# Mutating a minibinder against a Cupriavidus BON domain-containing protein

The target was a BON domain-containing protein from Cupriavidus.

Target sequence: MATQNYFGYVVRGSARPLADALFEASVSVERDGQTVILSGPLGSHRTLERAMAEGIAWGKVWIDMRELGYTDIRGSQRKTGLRTN

Starting minibinder: PNEVWFLVDLEGFSEENRARIISIRVSEEDGDYTFDVSYEDNGEVVEETVSLEEFLEMFGLSSVEIVELTDGVVFITFSP

Predicted complex (target, then binder):
């Protein structure tokens, strides 16, 4: 498991071994000792380090969206009910 | 086979429910969402498969917002 501090959140990237020497990525995000994000599987990766890095990257994407409000990371994506504060 | 990646936002959940939820796996078929949830109840791990409406009722939630960031990556947010 790998961790990174980001905008006051703790992002924890995890990897679960799969068959054929692959690793399933996942992520959790915490703030103030409480989990604010849980993911399901985030794909299969060739190394443990890549799986953990993929998980961390998506946790950081979520934090970016939350801290920036309606900011669209991939062009004209849908914004459905996001609150801007 | 294509898979959809779900990230579930727990901010709308009560502190008690955030503390006891272990995992949430979401799947979708024809607009119908299914939740495979694992959580603690009286020190025991409970696993259930529930519909969106059942999930909302189970955790005291009133609404859901679903945001597709890109093809295959979905963020789910709930409100009490």
């Amino acid at each position: 498991m790998a961790t990174q501090n980001y905008f006051g959140y703790v992002v924890r990237g995890s990897a679960r071994p799969l068959a054929d020497a692959l690793f399933e990525a996942s992520v959790s995000v915490e703030r103030d000792g409480q989990t604010v994000i849980l993911s399901g599987p985030l794909g299969s990766h060739r190394t443990l380090e890549r799986a953990m890095a993929e998980g961390i990257a998506w946790g950081k994407v979520w934090i970016d969206m939350r801290e920036l409000g309606y900011t669209d990371i991939r062009g004209s994506q849908r914004k459905t009910g996001l609150r801007t504060n | 086979p294509n898979e959809v990646w779900f990230l579930v936002d727990l901010e709308g959940f009560s502190e008690e429910n955030r503390a006891r939820i272990i995992s949430i796996r979401v799947s979708e078929e024809d607009g119908d969402y299914t939740f495979d949830v694992s959580y603690e109840d009286n020190g025991e791990v409970v696993e259930e498969t529930v519909s969106l409406e059942e999930f909302l009722e189970m955790f005291g939630l009133s609404s859901v917002e679903i945001v597709e960031l890109t093809d295959g990556v979905v963020f789910i947010t709930f409100s009490p």

All structures and binding effects described here were predicted by computer, and none was measured.

1. The mutant carrying S23Q and V73M was a poorer predicted binder than the starting design. Binder position 23 only grazed the target's Leu38 with either side chain. Met73 kept valine's contact with target Trp58 and also reached Leu42, but the binder's Leu7 and Leu69 both came off Trp58. The longer side chain may have crowded its neighbours around that ring. The starting sequence remained the working design.

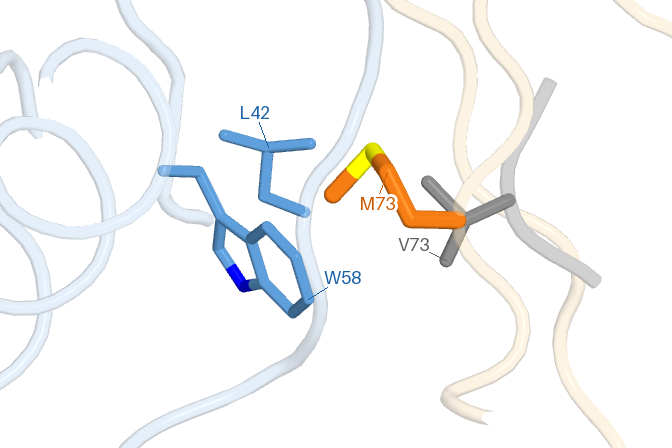
V73M beside target Leu42 and Trp58, with the old side chain in gray, the new one in orange and target residues in blue. These views use one predicted model apiece and draw its polar contacts as dashes; the text goes by what most predictions agree on, which may be fewer bonds.

2. With E11D and I66A, the modelled interaction got weaker. The shorter aspartate in the binder's loop preserved the salt bridge to target Arg66, while alanine at strand position 66 gave up light contacts with target Arg78 and Thr80. Alanine favors strands less than isoleucine does, which could have contributed, though the two mutations were not separated.

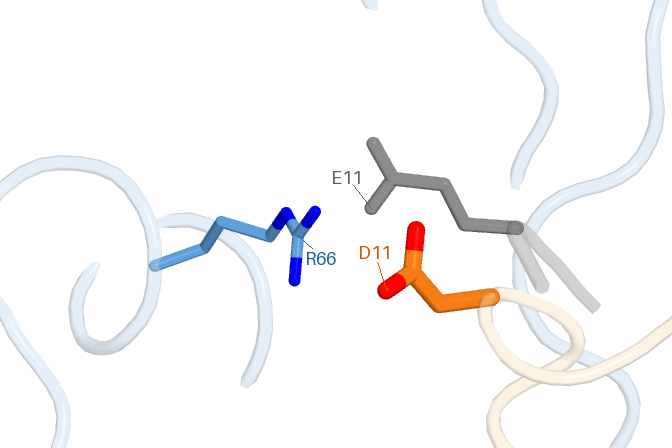
E11D shown with the target's Arg66.

3. The predicted effect of V67I with D71E was negative. The binder's Val67 had brushed target Met65 and Arg78, whereas isoleucine settled against Ile73. Binder position 71 had no lasting partner with either acid. Elsewhere, the binder's Leu7 lost target Trp58, which may have outweighed the new packing.

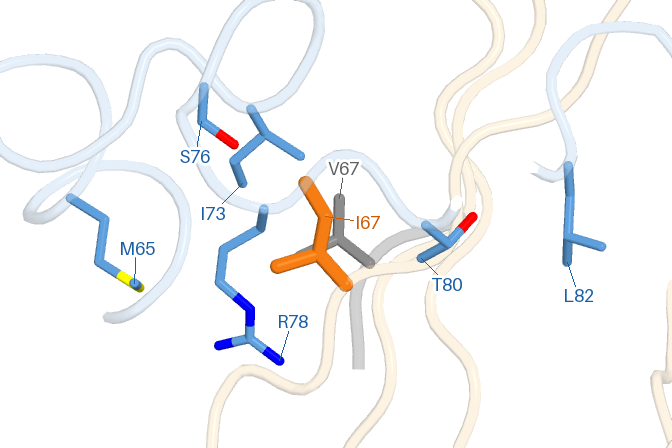
V67I among target residues including Met65, Ile73 and Arg78.

4. Combining E3L and L10N gave a much poorer predicted binder, one that could not be placed reliably on the target. The binder's Glu3 had made only glancing contacts, but Leu10 had rested against target Thr35, Val36 and Leu38 and shared a backbone hydrogen bond with Val36. Polar asparagine probably suited that largely hydrophobic patch badly, although E3L may share the blame.

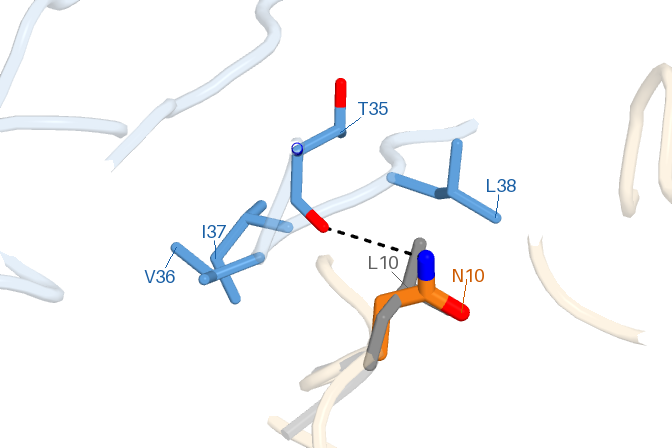
L10N beside target Thr35, Val36, Ile37 and Leu38.

5. W5F and V67I left predicted binding about the same. In the binder, Phe5 held on to target Leu42 and Gly43 but lacked tryptophan's contact with Trp58, and Ile67 stayed at the fringe of the interface. Binder Leu69 also lost Trp58. New contacts from the binder's Leu56 and Ser62 to target Thr84 may have compensated. Neither mutation was kept.

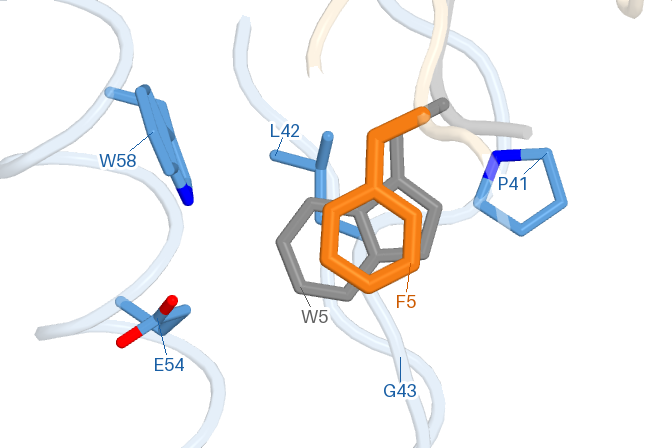
W5F with nearby target residues, including Leu42, Gly43 and Trp58.

6. The pair L69T and T70P also had a roughly neutral predicted effect. The binder's Leu69 had lain against target Trp58 and Met65, and the smaller, more polar threonine made only faint contacts. Next door, Pro70 gained packing against target Gly75. One change may have offset the other, and the working design stayed as it was.

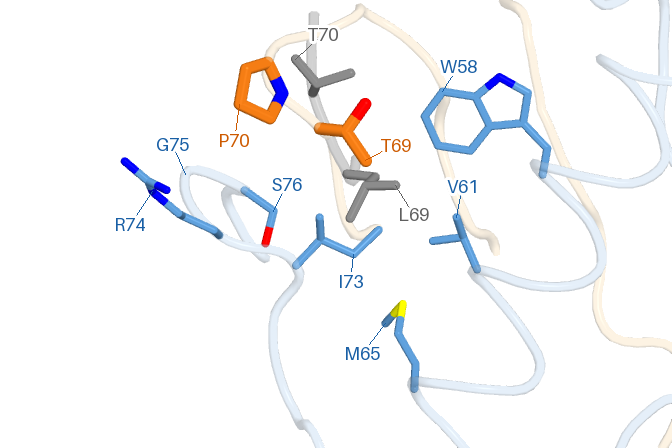
L69T and T70P near target Trp58, Met65 and Gly75.

7. The mutant with E11Q and E65T was predicted to bind more tightly. Binder Gln11 traded the salt bridge with target Arg66 for a hydrogen bond and added packing against Val36 and Trp62. Binder position 65 moved its light contact from target Thr80 to Gln77 and Arg78, and binder Glu3 gained a hydrogen bond to the backbone of target Gly43. Threonine's preference for strands may have helped, but neither mutation was tested alone. Both entered the working design.

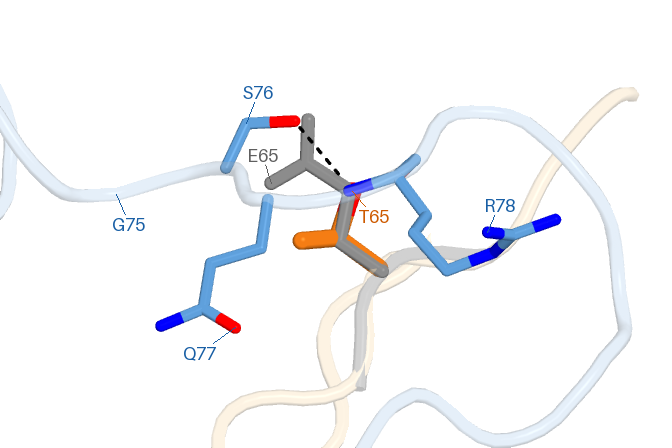
E65T near target Gln77 and Arg78, with the old binder laid onto the new pose.

8. E3L together with R18W made the modelled interaction far weaker, and no dependable bound arrangement emerged. The binder's Glu3 and Arg18 had formed hydrogen bonds to the target's Gly43 backbone and Gln34, respectively. Two hydrophobic replacements were unlikely to reproduce those polar links. E3L had now appeared in two large losses, each time with a different partner, so its own share was unclear.

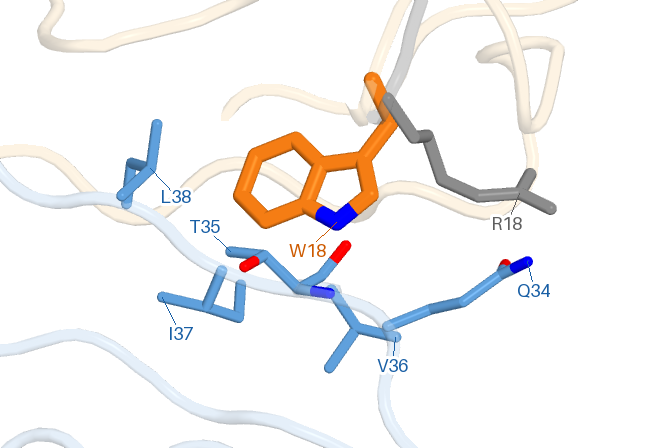
R18W near target Gln34 through Leu38, with the mutant laid onto the earlier design's pose.

9. L56M and V64A made little difference to predicted binding. Met56, on a binder helix, reached target Leu82, where leucine had made no stable contact. On the binder's strand, Ala64 had a backbone hydrogen bond with target Thr80 in place of valine's packing. The exchanges seem to have balanced out, and the pair was set aside.

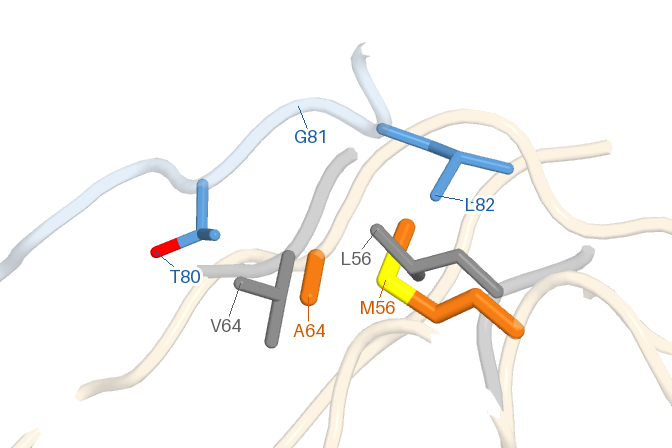
V64A and L56M with target Thr80, Gly81 and Leu82.

10. W5F and V67I, now made in the updated working design, were predicted to weaken binding. Here the binder's Trp5 had touched target Glu54 and Trp58 as well as Leu42 and Gly43, and phenylalanine retained only the last two. Binder position 67 switched from target Gln77 to Met65, and binder Glu3 lost its hydrogen bond. The same pair had been neutral in mutant 5, perhaps because this end of the binder then had less to lose.

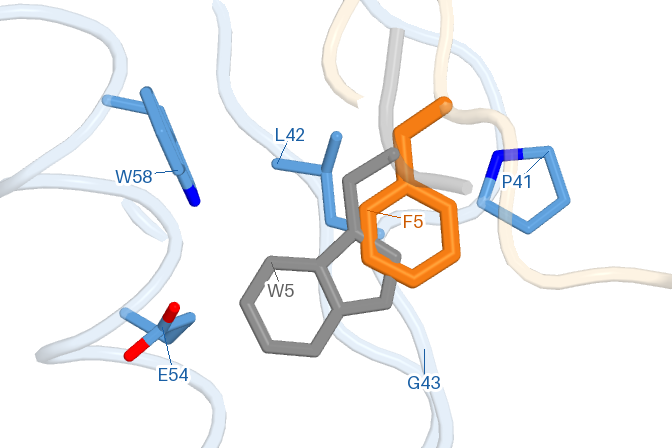
W5F alongside target Leu42, Gly43, Glu54 and Trp58.

11. The D9N and R18Q mutant was expected to be a far weaker binder. Its placement was too uncertain for new contacts to be read. Previously, binder Asp9 had leaned on target Ile37, and binder Arg18 had hydrogen-bonded to target Gln34. Glutamine can also donate hydrogen bonds, but it is shorter than arginine and uncharged, so it may have been an inadequate substitute.

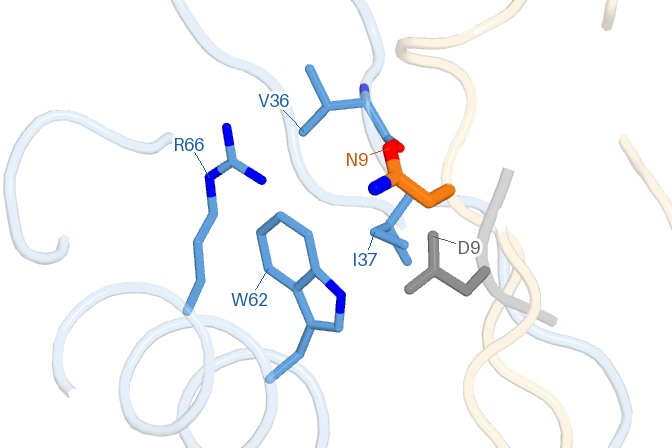
D9N beside target Val36, Ile37, Trp62 and Arg66.

12. Pairing D9N with Q11E produced a better predicted binder, which became the working design. Binder Asn9 still sat against target Ile37, and the restored Glu11 regained its salt bridge to target Arg66 while keeping contact with Val36. A neutral residue at position 9 may have left Glu11 as the arginine's preferred partner. The result also pointed to R18Q as the likelier cause of the loss in mutant 11.

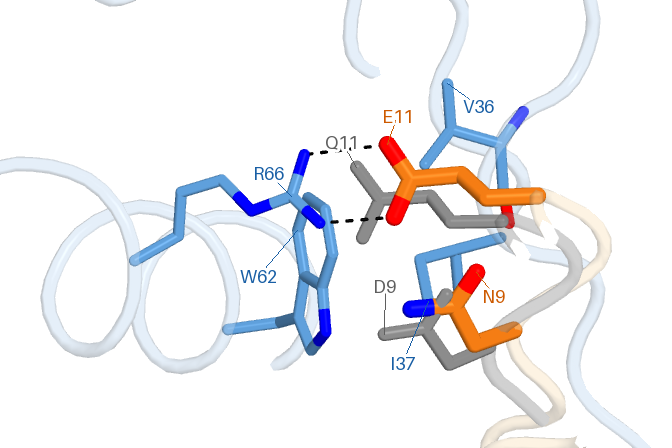
Q11E and D9N with target Val36, Ile37, Trp62 and Arg66.

13. After E53D and L69T, the binder was predicted to bind more weakly. Its residue 53 lost only a marginal contact with target Leu82. Its Leu69 had been seated against target Trp58 and Ile73, which threonine merely skimmed, and its Trp5 lost target Glu54 and Trp58. Reduced hydrophobic cover was a plausible cause, this time without the Pro70 that accompanied L69T in mutant 6.

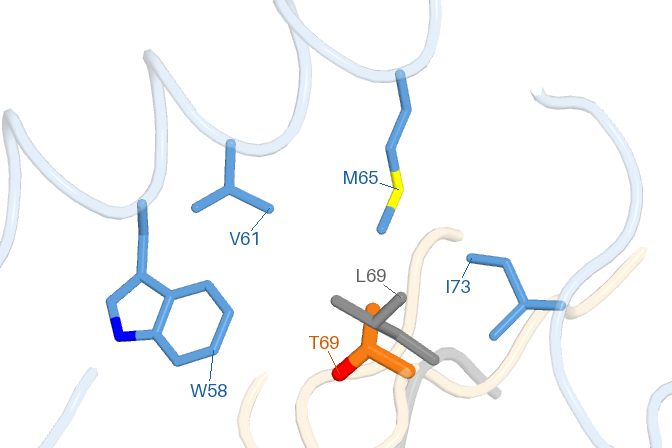
L69T among target Trp58, Val61, Met65 and Ile73.

14. W5V with E68N had a strongly negative predicted effect. The binder's Trp5 had spanned target Leu42, Gly43, Glu54 and Trp58, but valine reached only Leu42, and binder Glu3 lost its hydrogen bond to Gly43. Asn68 added just a passing contact with target Gln77. Removing the broad aromatic ring was the more likely source of the damage.

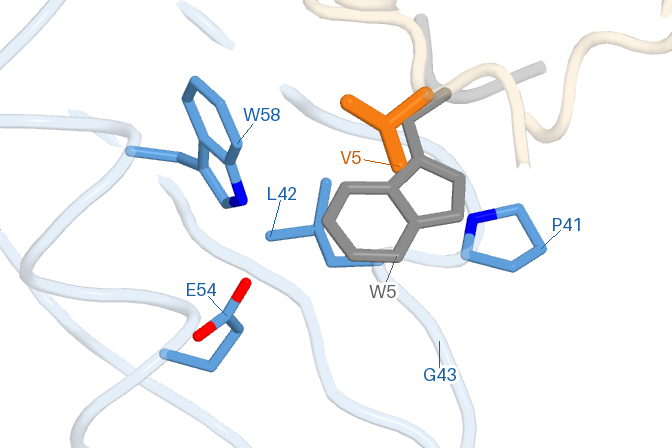
W5V near target Leu42, Gly43, Glu54 and Trp58.

15. With V64Q and E68Q, the modelled interaction was essentially unchanged. Neither glutamine found a consistent partner, but little had been there to lose: binder Val64 had only skirted target Lys79, Thr80 and Gly81, and binder Glu68 had made no regular contact. These side chains appeared to matter little, and the mutations were not carried forward.

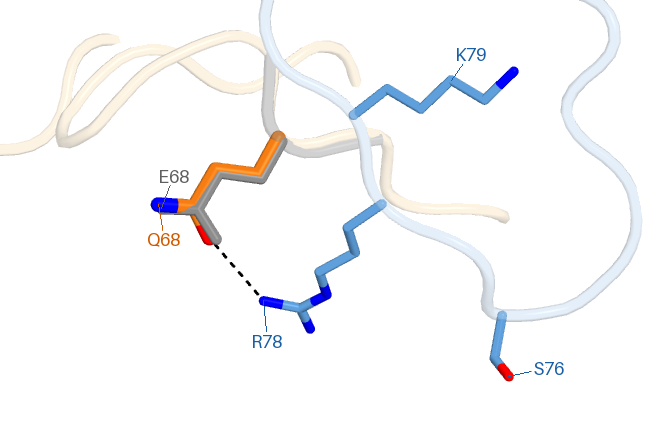
E68Q with target Ser76, Arg78 and Lys79.

16. F6T and L56S strengthened the modelled interaction, and both joined the working design. Binder Thr6 kept the backbone hydrogen bond to target Gly40, while Ser56 nestled against target Leu82, which leucine had hardly reached. The binder's Leu7 gained target Val27 and Ser39, although its Trp5 lost Glu54 and Trp58. Smaller side chains may have let the binder settle differently, but the credit could not be divided.

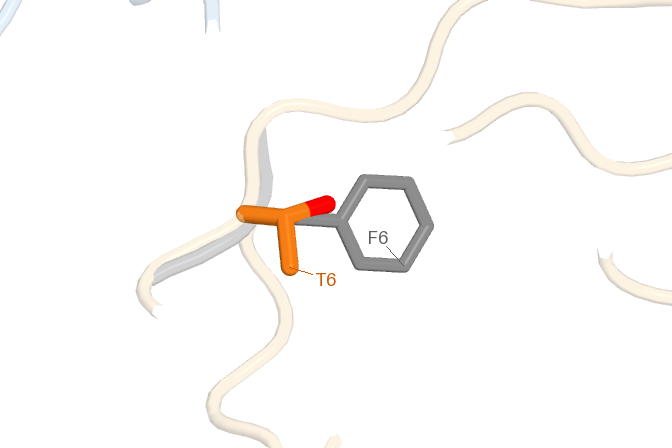
F6T, with no target residue close enough to be drawn.

17. The mutant combining E11Q and I66D was predicted to bind far more weakly, and it shifted on the target. Binder Gln11 kept target Val36 but lost the Arg66 salt bridge. Binder Ile66 had shared a backbone hydrogen bond with target Arg78, whereas aspartate made no lasting contact. Since Gln11 had been tolerated in mutant 7, I66D was the stronger suspect. Aspartate is a poor strand former and may have disrupted the pairing.

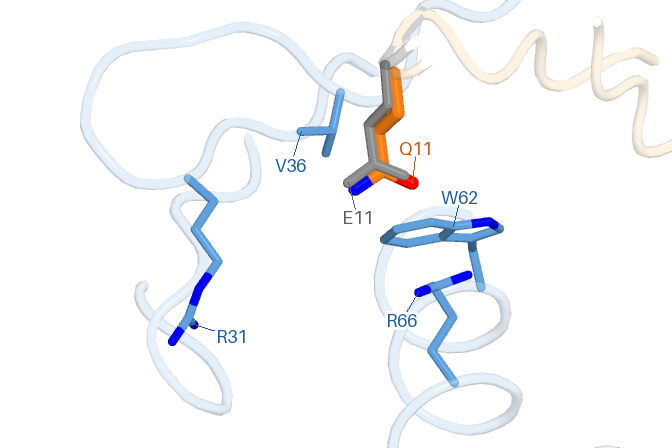
E11Q beside target Arg31, Val36, Trp62 and Arg66.

18. S63V and T70W yielded a poorer predicted binder. Binder position 63 stayed peripheral. In the binder's loop, Thr70 had hydrogen-bonded to the backbone of target Arg74 through both its main chain and its side chain. Tryptophan still touched Arg74 but made neither bond, suggesting that its bulk fitted this turn less well.

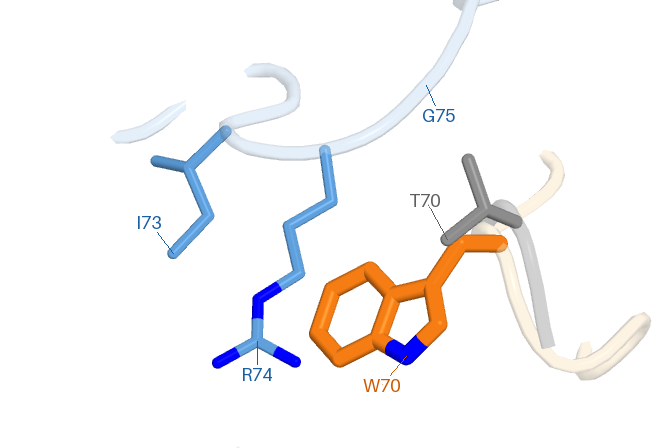
T70W next to target Ile73, Arg74 and Gly75.

19. With W5Q and L52N, the design was expected to be a weaker binder. Binder Gln5 retained target Leu42 but lost Gly43, and binder Asn52 gave up leucine's packing against target Leu82 for a faint contact with Thr80. Both mutations put a polar amide where a hydrophobic side chain had packed, so either could have been responsible.

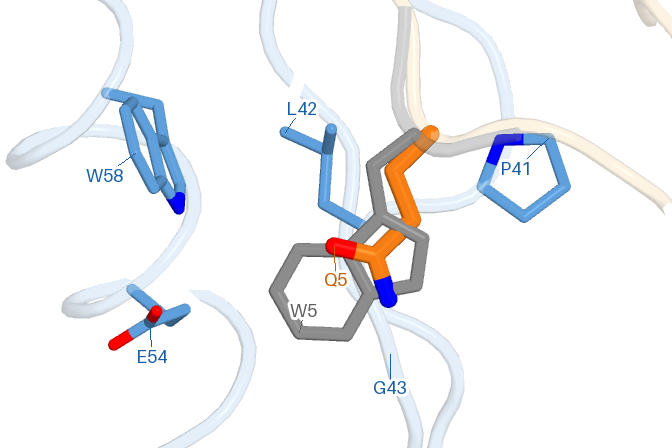
W5Q with target residues including Leu42, Gly43 and Trp58.

The best design overall was mutant 16, a far better predicted binder than the start, with a confidently modelled interface. It carried F6T, D9N, L56S and E65T, and position 11 had returned to glutamate.

Final minibinder: PNEVWTLVNLEGFSEENRARIISIRVSEEDGDYTFDVSYEDNGEVVEETVSLEEFSEMFGLSSVTIVELTDGVVFITFSP

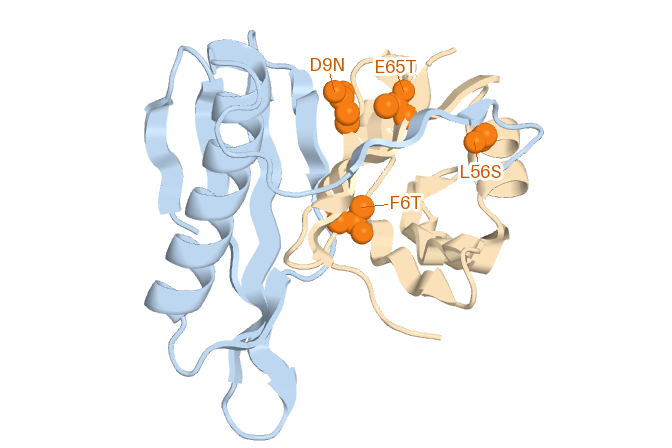
The whole final complex, with the target in pale blue, the binder in pale orange and side chains that differ from the start as orange spheres.

For this target, the predictions favor a binder that pairs its backbone along two stretches. In the final model, binder Thr6, Val8 and Leu10 bonded to target Gly40, Leu38 and Val36, while binder Ser62, Val64, Ile66, Glu68 and Thr70 ran along the target from Leu82 to Arg74. Strand-friendly side chains such as Thr6, Thr65 and Ile66 appear to suit these segments, with more freedom at positions 64 and 68.

Around that pairing, the predictions favor hydrophobic cover. This means a large aromatic at binder position 5 over target Leu42 and Gly43, and binder Leu7, Leu69 and Val73 around target Trp58. The binder's Phe75 covers target Val61, Trp62 and Met65, and its Leu10 and Leu52 meet target Leu38 and Leu82, respectively. The favored polar residues on the binder are Arg18 facing target Gln34, Glu11 facing target Arg66 with a neutral Asn9 nearby, and Thr70 at the backbone of target Arg74. A small serine is enough at binder position 56.

The predictions argue against small or polar residues at binder position 5, polar ones at 10 and 52, alanine or aspartate at 66, extra bulk at 70 and 73, and replacing Arg18 or Glu3. Each of those changes was made alongside another, so the best-supported cautions concern Trp5, Arg18 and Ile66, where different substitutions accompanied weaker predicted binding.